Substitutions in a minibinder against a Peptococcus UPF0145 protein

The target was UPF0145 protein SAMN04489866_10353 from Peptococcus, possibly a single domain of it: MLILTTPLPNGLDSDVAEVLGPVIGEAVVGMHLGKDITAGLRDIFGGRSASYEQELNAAYQDVIQEVEQRAEAMGADAVIGLDFSLTTMGTGSMLAVGACGTAVTLRKKEG

The starting design was a 70-residue minibinder: SITREQAEEIMNRVLEYVKEKGIDYSEEPLPSDPPGLDIFLRPGGIVILMYNLSKEDEERVLSIIAEVLN

Predicted complex (target, then binder):
């Protein structure tokens, strides 16, 4: 599976055989980040909390795996235009990590 | 579908380009301090995340991908 944050090279028509539709992945990072997610995020930006950074990284990797699995089930060759989101949930004790992209098939090298 | 050989070739050529140009890059999945480019293999393919690259550099990386897949 080829996963990109950008469109394919040379525009959509030269490399894309079929647009299959959107793919979405989600993961939630919760209570073990401590009482205040905002403080946890502030520590990450300051480089003072490696455990918060590790939890966020793991969530992003879980999201990519979900996107990959869903795109593979659709018969895709690639996911393009992948965009990540980060949203607070609950009373601010959780983060939702999401990603959305477009699943496509690619033209064969030889016809 | 992209083959493992194609994914590895893309990886090698993109890395060669970013090293030659002095572009800040990472081979670790999703580093906490994002580089200009993050590139890593997965069992089912390759992930290429481009952050705040020049238009020229972005187009060159995409051109490498197209050349390998062609």
């Amino acid at each position: 599976m080829l996963i990109l944050t950008t469109p394919l090279p040379n525009g959509l028509d030269s490399d894309v055989a079929e647009v299959l539709g959107p793919v979405i992945g989600e993961a939630v990072v919760g209570m073990h980040l401590g009482k205040d997610i905002t403080a946890g995020l502030r520590d990450i930006f300051g480089g003072r909390s490696a455990s918060y950074e590790q939890e966020l990284n793991a969530a992003y990797q879980d999201v990519i795996q979900e996107v990959e699995q869903r795109a593979e089930a659709m018969g895709a060759d690639a996911v393009i235009g992948l965009d990540f989101s980060l949203t607070t949930m609950g009373t601010g004790s959780m983060l939702a990590v999401g990603a959305c992209g477009t699943a496509v098939t690619l033209r064969k090298k030889e016809g | 579908s992209i083959t493992r050989e194609q994914a590895e070739e893309i990886m090698n050529r993109v890395l060669e380009y970013v090293k030659e140009k002095g572009i800040d890059y990472s081979e670790e999945p999703l580093p906490s301090d994002p580089p200009g480019l993050d590139i890593f293999l997965r069992p089912g393919g390759i992930v290429i995340l481009m952050y705040n690259l020049s238009k020229e550099d972005e187009e060159r990386v995409l051109s490498i991908i197209a050349e390998v897949l062609n």

The site on the target comprised the first strand (Met1 to Leu4), the following loop (Thr5 to Asp13), a helical face from Glu53 to Glu68, and nearby Phe45, Leu82 and Phe84. Nothing was measured in the lab: every structure and every outcome came from computational prediction. The starting design, which could not be placed reliably on the target, served as the first working design.

Introducing isoleucine in place of Leu49, in the binder's second strand, lowered its predicted affinity. The substitution moved the side chain's branch closer to the backbone, but with neither version reliably placed, no contact explained the loss.

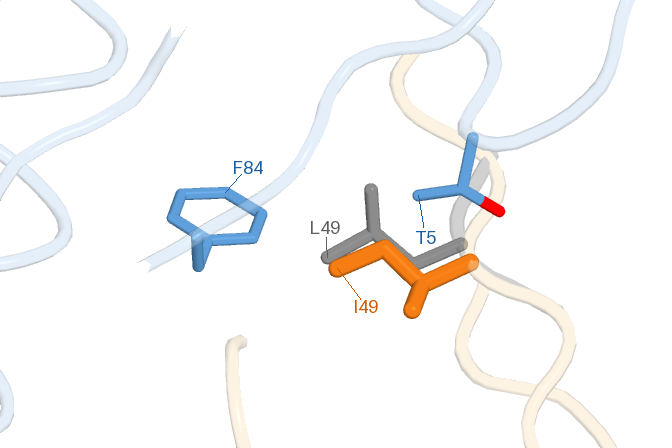
Isoleucine in place of binder Leu49 near target Thr5 and Phe84, with the old side chain gray, the new one orange and target residues blue. These views use one predicted model apiece and draw its polar contacts as dashes; the description keeps to bonds found in a majority of the models.

When leucine was modeled in place of Val47, on the same strand, the complex was destabilized. Leucine is larger and less suited to strands than valine, though the binder's position remained too uncertain to show whether that mattered.

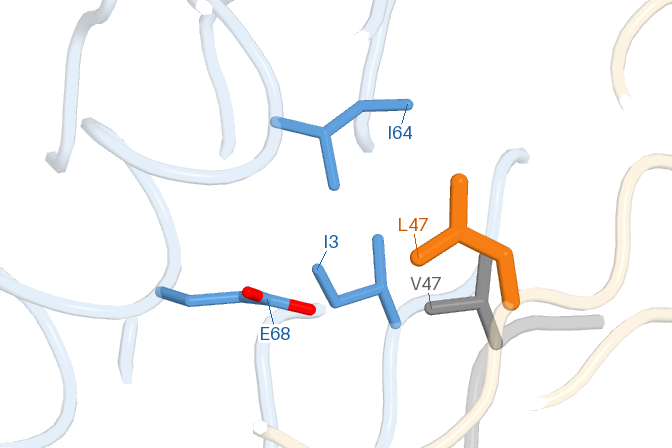
Leucine in place of Val47, with target Ile3, Ile64 and Glu68.

In the variant with arginine in place of Leu49, the predicted bond with the target was weaker than in the working design. A hydrophobic side chain had become long and charged, and again no dependable interface emerged.

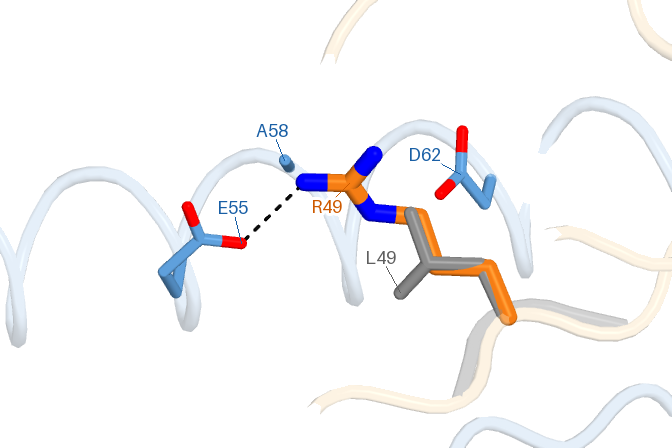
Arginine in place of Leu49, with the earlier binder laid onto the variant's pose near target Glu55, Ala58 and Asp62.

Introducing glutamine in place of Ile46 reduced the expected affinity. It put a flexible polar side chain in the second strand, but the placement was too doubtful to reveal a cause.

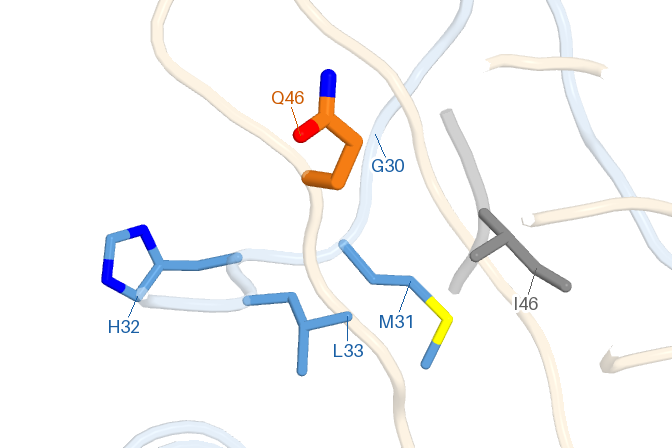
Glutamine in place of Ile46, with the earlier binder laid onto the variant's pose near target Met31, His32 and Leu33.

When isoleucine in place of loop residue Leu30, valine in place of Arg42 in the first strand and methionine in place of Ile65 in the second helix were modeled together, the complex was less stable. With no settled pose, the loss could not be assigned among them.

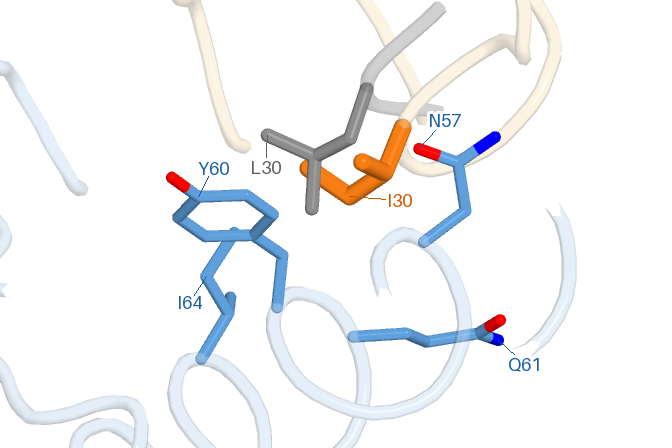
Isoleucine in place of Leu30, with target Asn57, Tyr60, Gln61 and Ile64.

With tyrosine in place of Glu58, in the second helix, the computed bond was weaker. Exchanging an acid for an aromatic ring left the binder's position unresolved, so contacts offered no explanation.

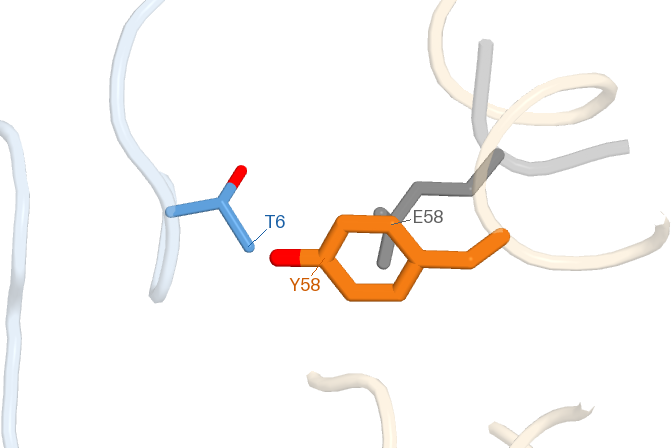
Tyrosine in place of Glu58, with target Thr6.

Introducing tyrosine in place of Ile48, threonine in place of Met50 and tyrosine in place of the terminal Asn70 lowered the predicted affinity. This reshaped the second strand and the chain's end without yielding a trustworthy pose, and the starting sequence remained the working design.

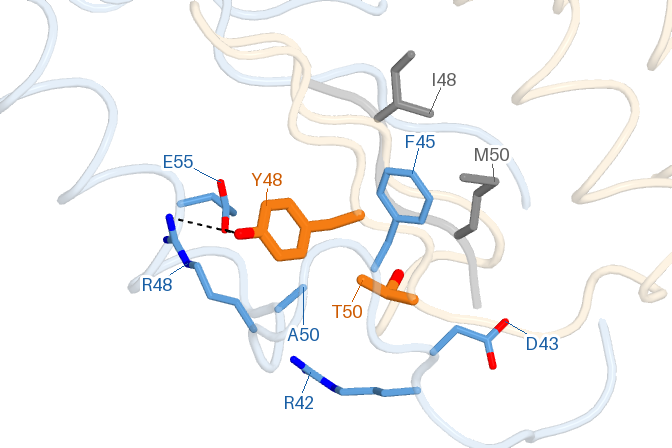
Tyrosine in place of Ile48 and threonine in place of Met50, with the earlier binder laid onto the variant's pose near target Arg42, Asp43, Phe45 and Arg48.

When threonine was modeled in place of Ser54, in the loop before the second helix, the complex was stabilized. The binder could now be placed, yet Thr54 made no consistent contact with the target. Any benefit of the added methyl group was therefore probably indirect, perhaps through the shape of the loop. This variant became the working design.

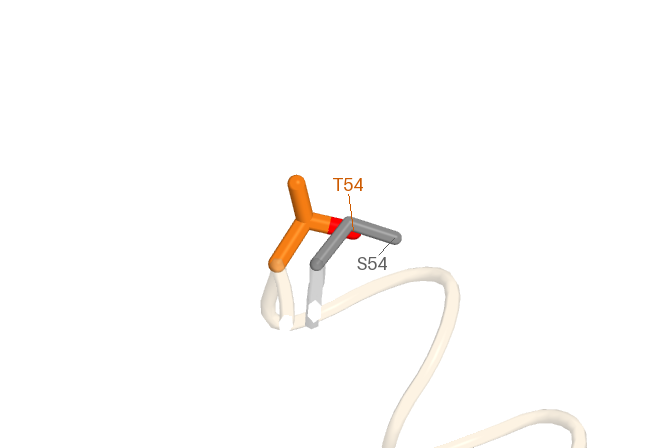
Threonine in place of Ser54, with no target residue close enough to be drawn.

In the variant with serine in place of Glu28, in the loop before the first strand, the predicted bond was much stronger. Glu28 had no lasting partner, and Ser28 only grazed target Gln61. So light a contact hardly explained the gain; a short, uncharged side chain may have let the loop settle against the target's helix. Ser28 was carried forward with Thr54.

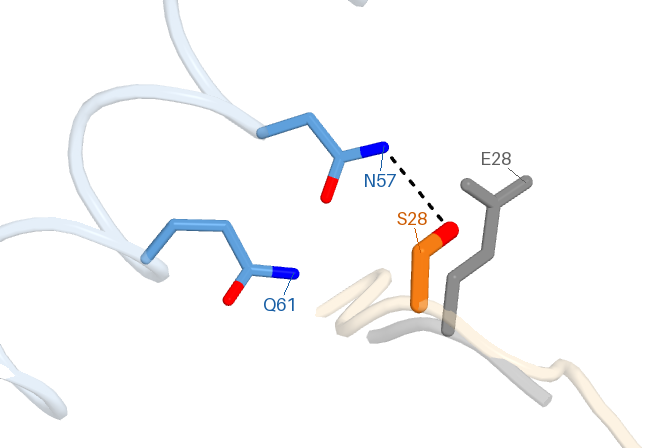
Serine in place of Glu28, with target Asn57 and Gln61.

Introducing phenylalanine in place of Pro29, arginine in place of Pro31 and tyrosine in place of Ile65 sharply lowered the predicted affinity. Both prolines had rested on target Tyr60, Pro29 also on Gln61, and Ile65 on target Pro9; the variant had no reliable placement. Prolines stiffen a loop and fit well against aromatic rings, so their loss was a plausible cause, but crowding by Tyr65 could also have contributed.

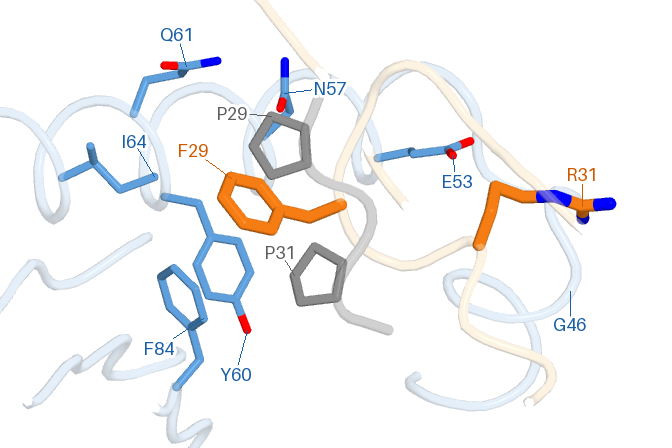
Phenylalanine in place of Pro29 and arginine in place of Pro31, with target Asn57, Tyr60, Gln61, Ile64 and Phe84.

When alanine was modeled in place of Val47, the complex was essentially unaffected. Alanine still met target Ile3, as valine had, although binder Ile2 lost touch with target Met1. A small side chain apparently sufficed here, but it brought no advantage and Val47 stayed.

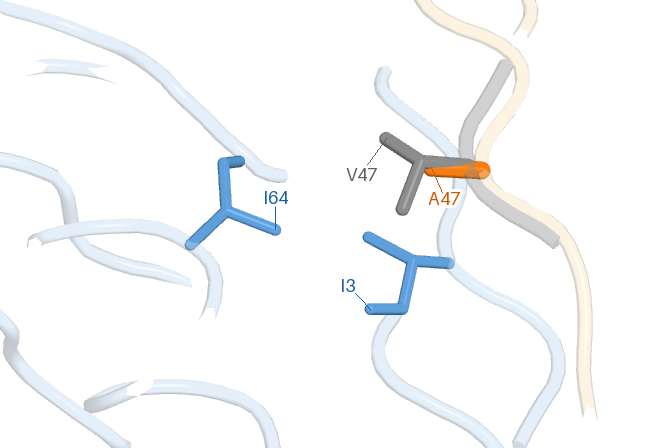
Alanine in place of Val47, with target Ile3 and Ile64.

In the variant with methionine in place of Leu49, the computed bond was weaker than in the working design. Both residues lay against target Thr5 and Phe84, and binder Leu30 even gained contacts with target Leu56 and Asn57. The contacts thus did not explain the loss, though leucine's compact, branched shape may have fitted better than methionine's flexible chain.

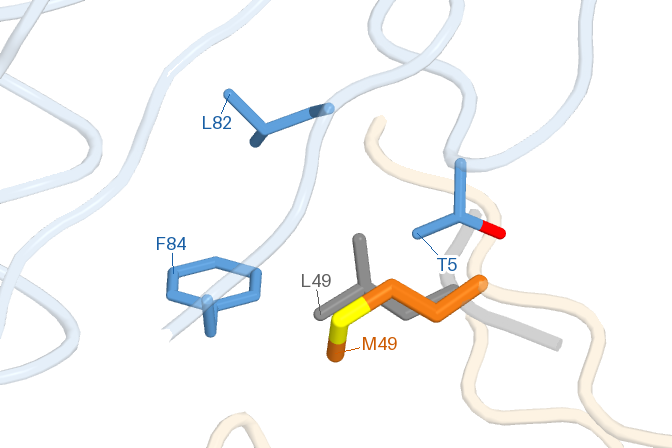
Methionine in place of Leu49, with target Thr5, Leu82 and Phe84.

Introducing phenylalanine in place of Pro31, tryptophan in place of Ile48 and tyrosine in place of Asn70 greatly reduced the expected affinity. Pro31 had touched target Tyr60. Ile48 had formed backbone hydrogen bonds with target Ile3 and Thr5 while lying against Leu4. Asn70 had hydrogen bonded to the backbone of target Gly11 and Asp13 and nestled against Leu12 and Asp13. The variant could not be placed dependably, suggesting that at least one of these spots had no room for a large ring.

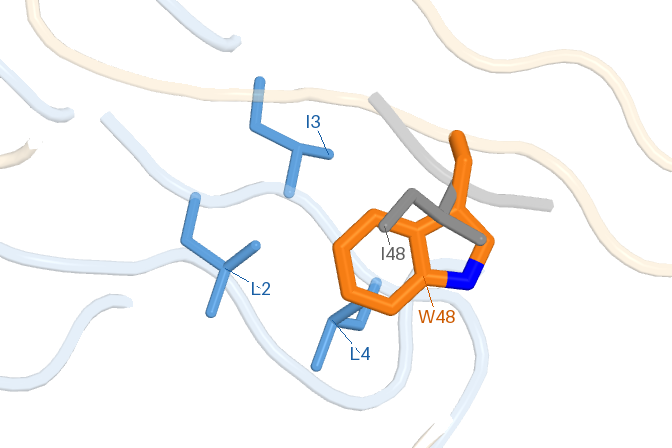
Tryptophan in place of Ile48, with the variant laid onto the earlier pose beside target Leu2, Ile3 and Leu4.

When glutamate in place of Pro29, arginine in place of Ser32 and valine in place of Leu62 were modeled together, the complex was severely destabilized. Pro29 had sat against target Tyr60 and Gln61, and Leu62, in the second helix, against target Pro9; Ser32 had no regular partner. The pose became uncertain, perhaps because one hydrophobic contact had been given a charge and another shortened, though the effects could not be separated.

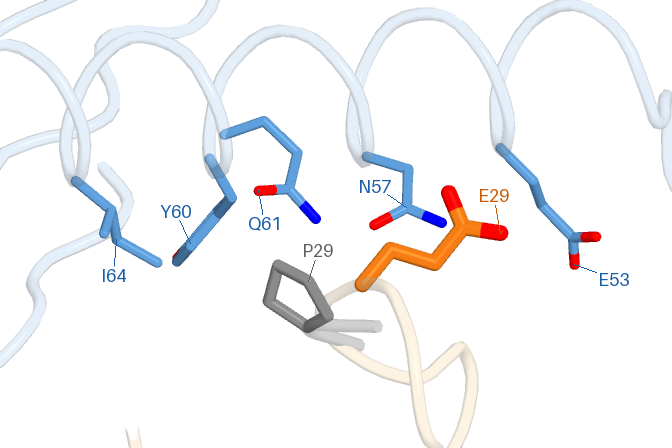
Glutamate in place of Pro29, with the variant laid onto the earlier pose beside target Glu53, Asn57, Tyr60, Gln61 and Ile64.

With isoleucine in place of Leu30 alone, the predicted bond was about as strong as in the working design. Leucine had brushed target Asn57, and isoleucine brushed both Asn57 and Tyr60. Such marginal contact seemed to accommodate either shape, and the variant was not adopted.

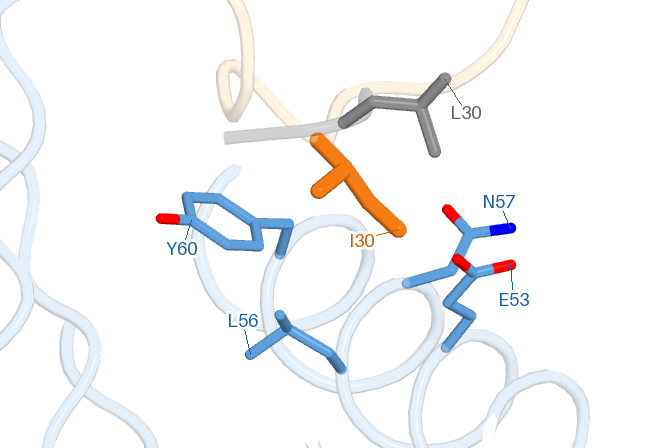
Isoleucine in place of Leu30, with target Glu53, Leu56, Asn57 and Tyr60.

Introducing isoleucine in place of Leu30 together with proline in place of Asp33 and glutamate in place of Pro34 raised the predicted affinity. Ile30 lightly touched target Glu53 as well as Asn57. Pro33 just reached target Phe45, where Asp33 had no partner, while position 34 made no consistent contact before or after. Binder Pro31 also gained target Phe84, and Leu62 gained target Thr6. Since Ile30 alone had been neutral, the gain probably required one or both of the other substitutions, which may have reseated the loop by shifting a proline and a charge. All three entered the working design.

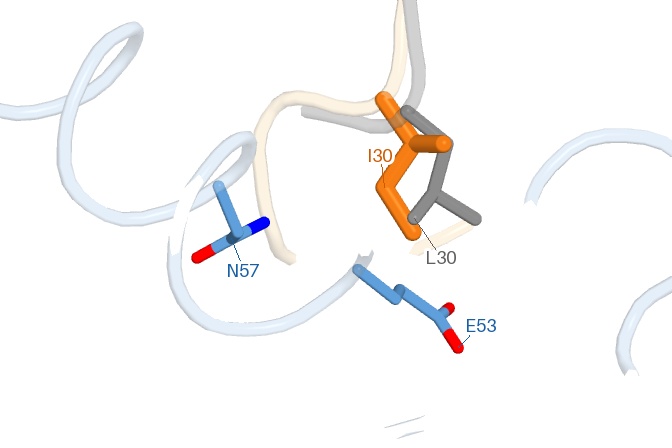
Isoleucine in place of Leu30, with target Glu53 and Asn57.

When methionine in place of Leu49 was modeled on this new background, the complex was destabilized. Target Thr5 and Phe84 remained its partners, so the repeated loss again suggested a poorer fit of the side chain itself.

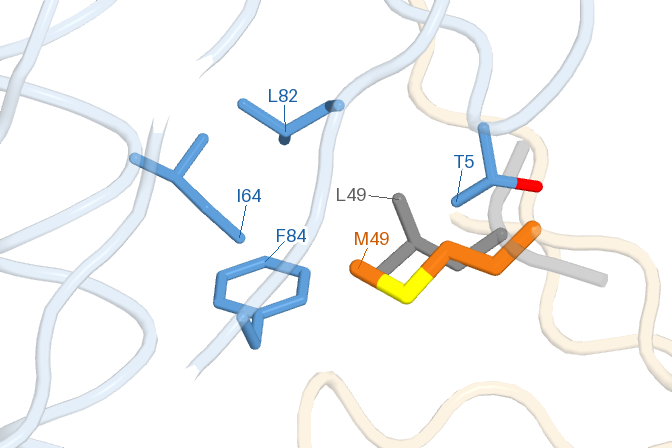
Methionine in place of Leu49, with target Thr5, Ile64, Leu82 and Phe84.

In the variant with glutamate in place of Gln6 in the first helix, proline in place of loop residue Asp24 and methionine in place of Leu49, the computed bond was far weaker. Positions 6 and 24 had no lasting target contact in either form, and Met49 still met target Thr5 and Phe84. The loop, however, shifted: Ser28 lost its hydrogen bond to target Asn57, Pro29 left Tyr60 and Ile64 for Asn57, and Ile30 moved onto Leu56 and Tyr60. The loss exceeded that from Met49 alone, so the other substitutions probably contributed, possibly through Pro24 constraining the loop.

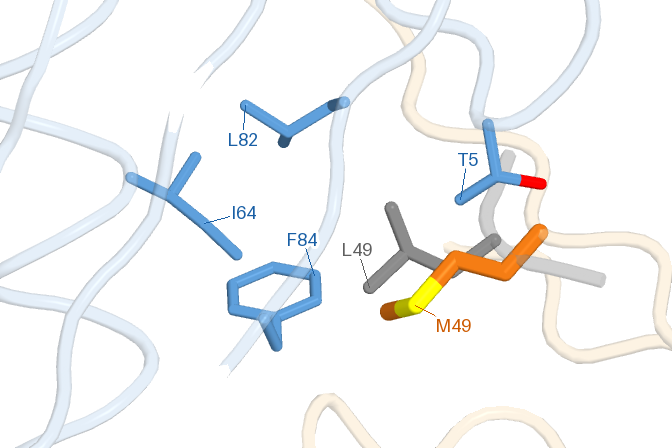
Methionine in place of Leu49, with target Thr5, Ile64, Leu82 and Phe84.

Introducing aspartate in place of Tyr51, in the second strand, steeply lowered the predicted affinity. Tyr51 had only skimmed target Phe84, yet the variant lost any dependable placement. That faint contact alone did not explain the result; a charge beside a hydrophobic patch, or lost support for the binder's own fold, might have.

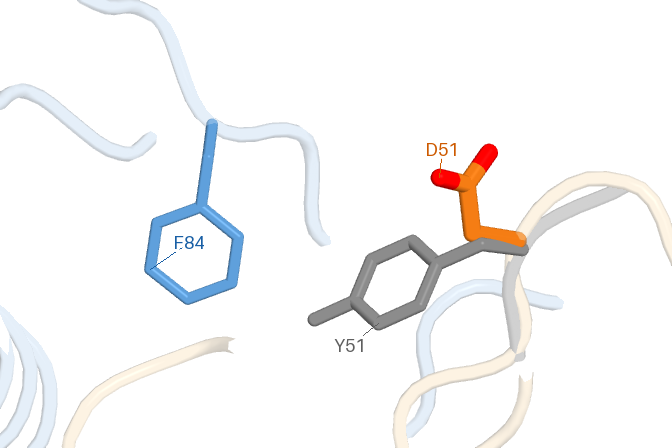
Aspartate in place of Tyr51, with the variant laid onto the earlier pose beside target Phe84.

The best design overall carried Ser28, Ile30, Pro33, Glu34 and Thr54. It was predicted to bind far better than the start, with a confidently modeled interface: SITREQAEEIMNRVLEYVKEKGIDYSESPIPSPEPGLDIFLRPGGIVILMYNLTKEDEERVLSIIAEVLN

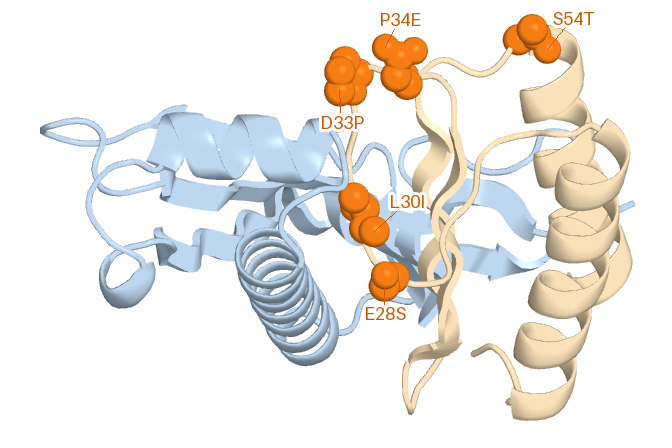
The whole final complex, with the target pale blue, the binder pale orange and side chains differing from the start as orange spheres.

The predictions favored a binder that paired with the target's first strand, using the backbone of binder Gly44, Ile46, Ile48 and Met50 to hydrogen bond with target Met1, Ile3 and Thr5. Along that strand they favored moderate aliphatic side chains: valine or alanine at 47 against target Ile3, isoleucine at 48 against Leu4, and leucine at 49 against Thr5 and Phe84, with tyrosine retained at 51.

Against the target's helix, they favored a small polar Ser28 hydrogen bonding to Asn57, and prolines at 29 and 31 covering Tyr60 and neighboring Gln61, Ile64 and Phe84, with Ile30, Pro33 and Glu34 kept as a set. Binder Phe40 on target Ile64 and a salt bridge from binder Arg42 to target Glu68 completed that side. On the other, binder Glu58 lay against target Thr6, hydrophobic Leu62, Ile65, Ala66 and Leu69 covered the target's Leu2 and its loop from Thr6 to Leu12, and the amide of Asn70 met that loop's backbone. Thr54 was favored despite making no steady contact.

The predictions disfavored isoleucine, arginine or methionine at 49 and aspartate at 51. They also disfavored combinations that replaced Pro29 or Pro31 or put large rings at 48, 65 or 70, although none of those substitutions was tested alone.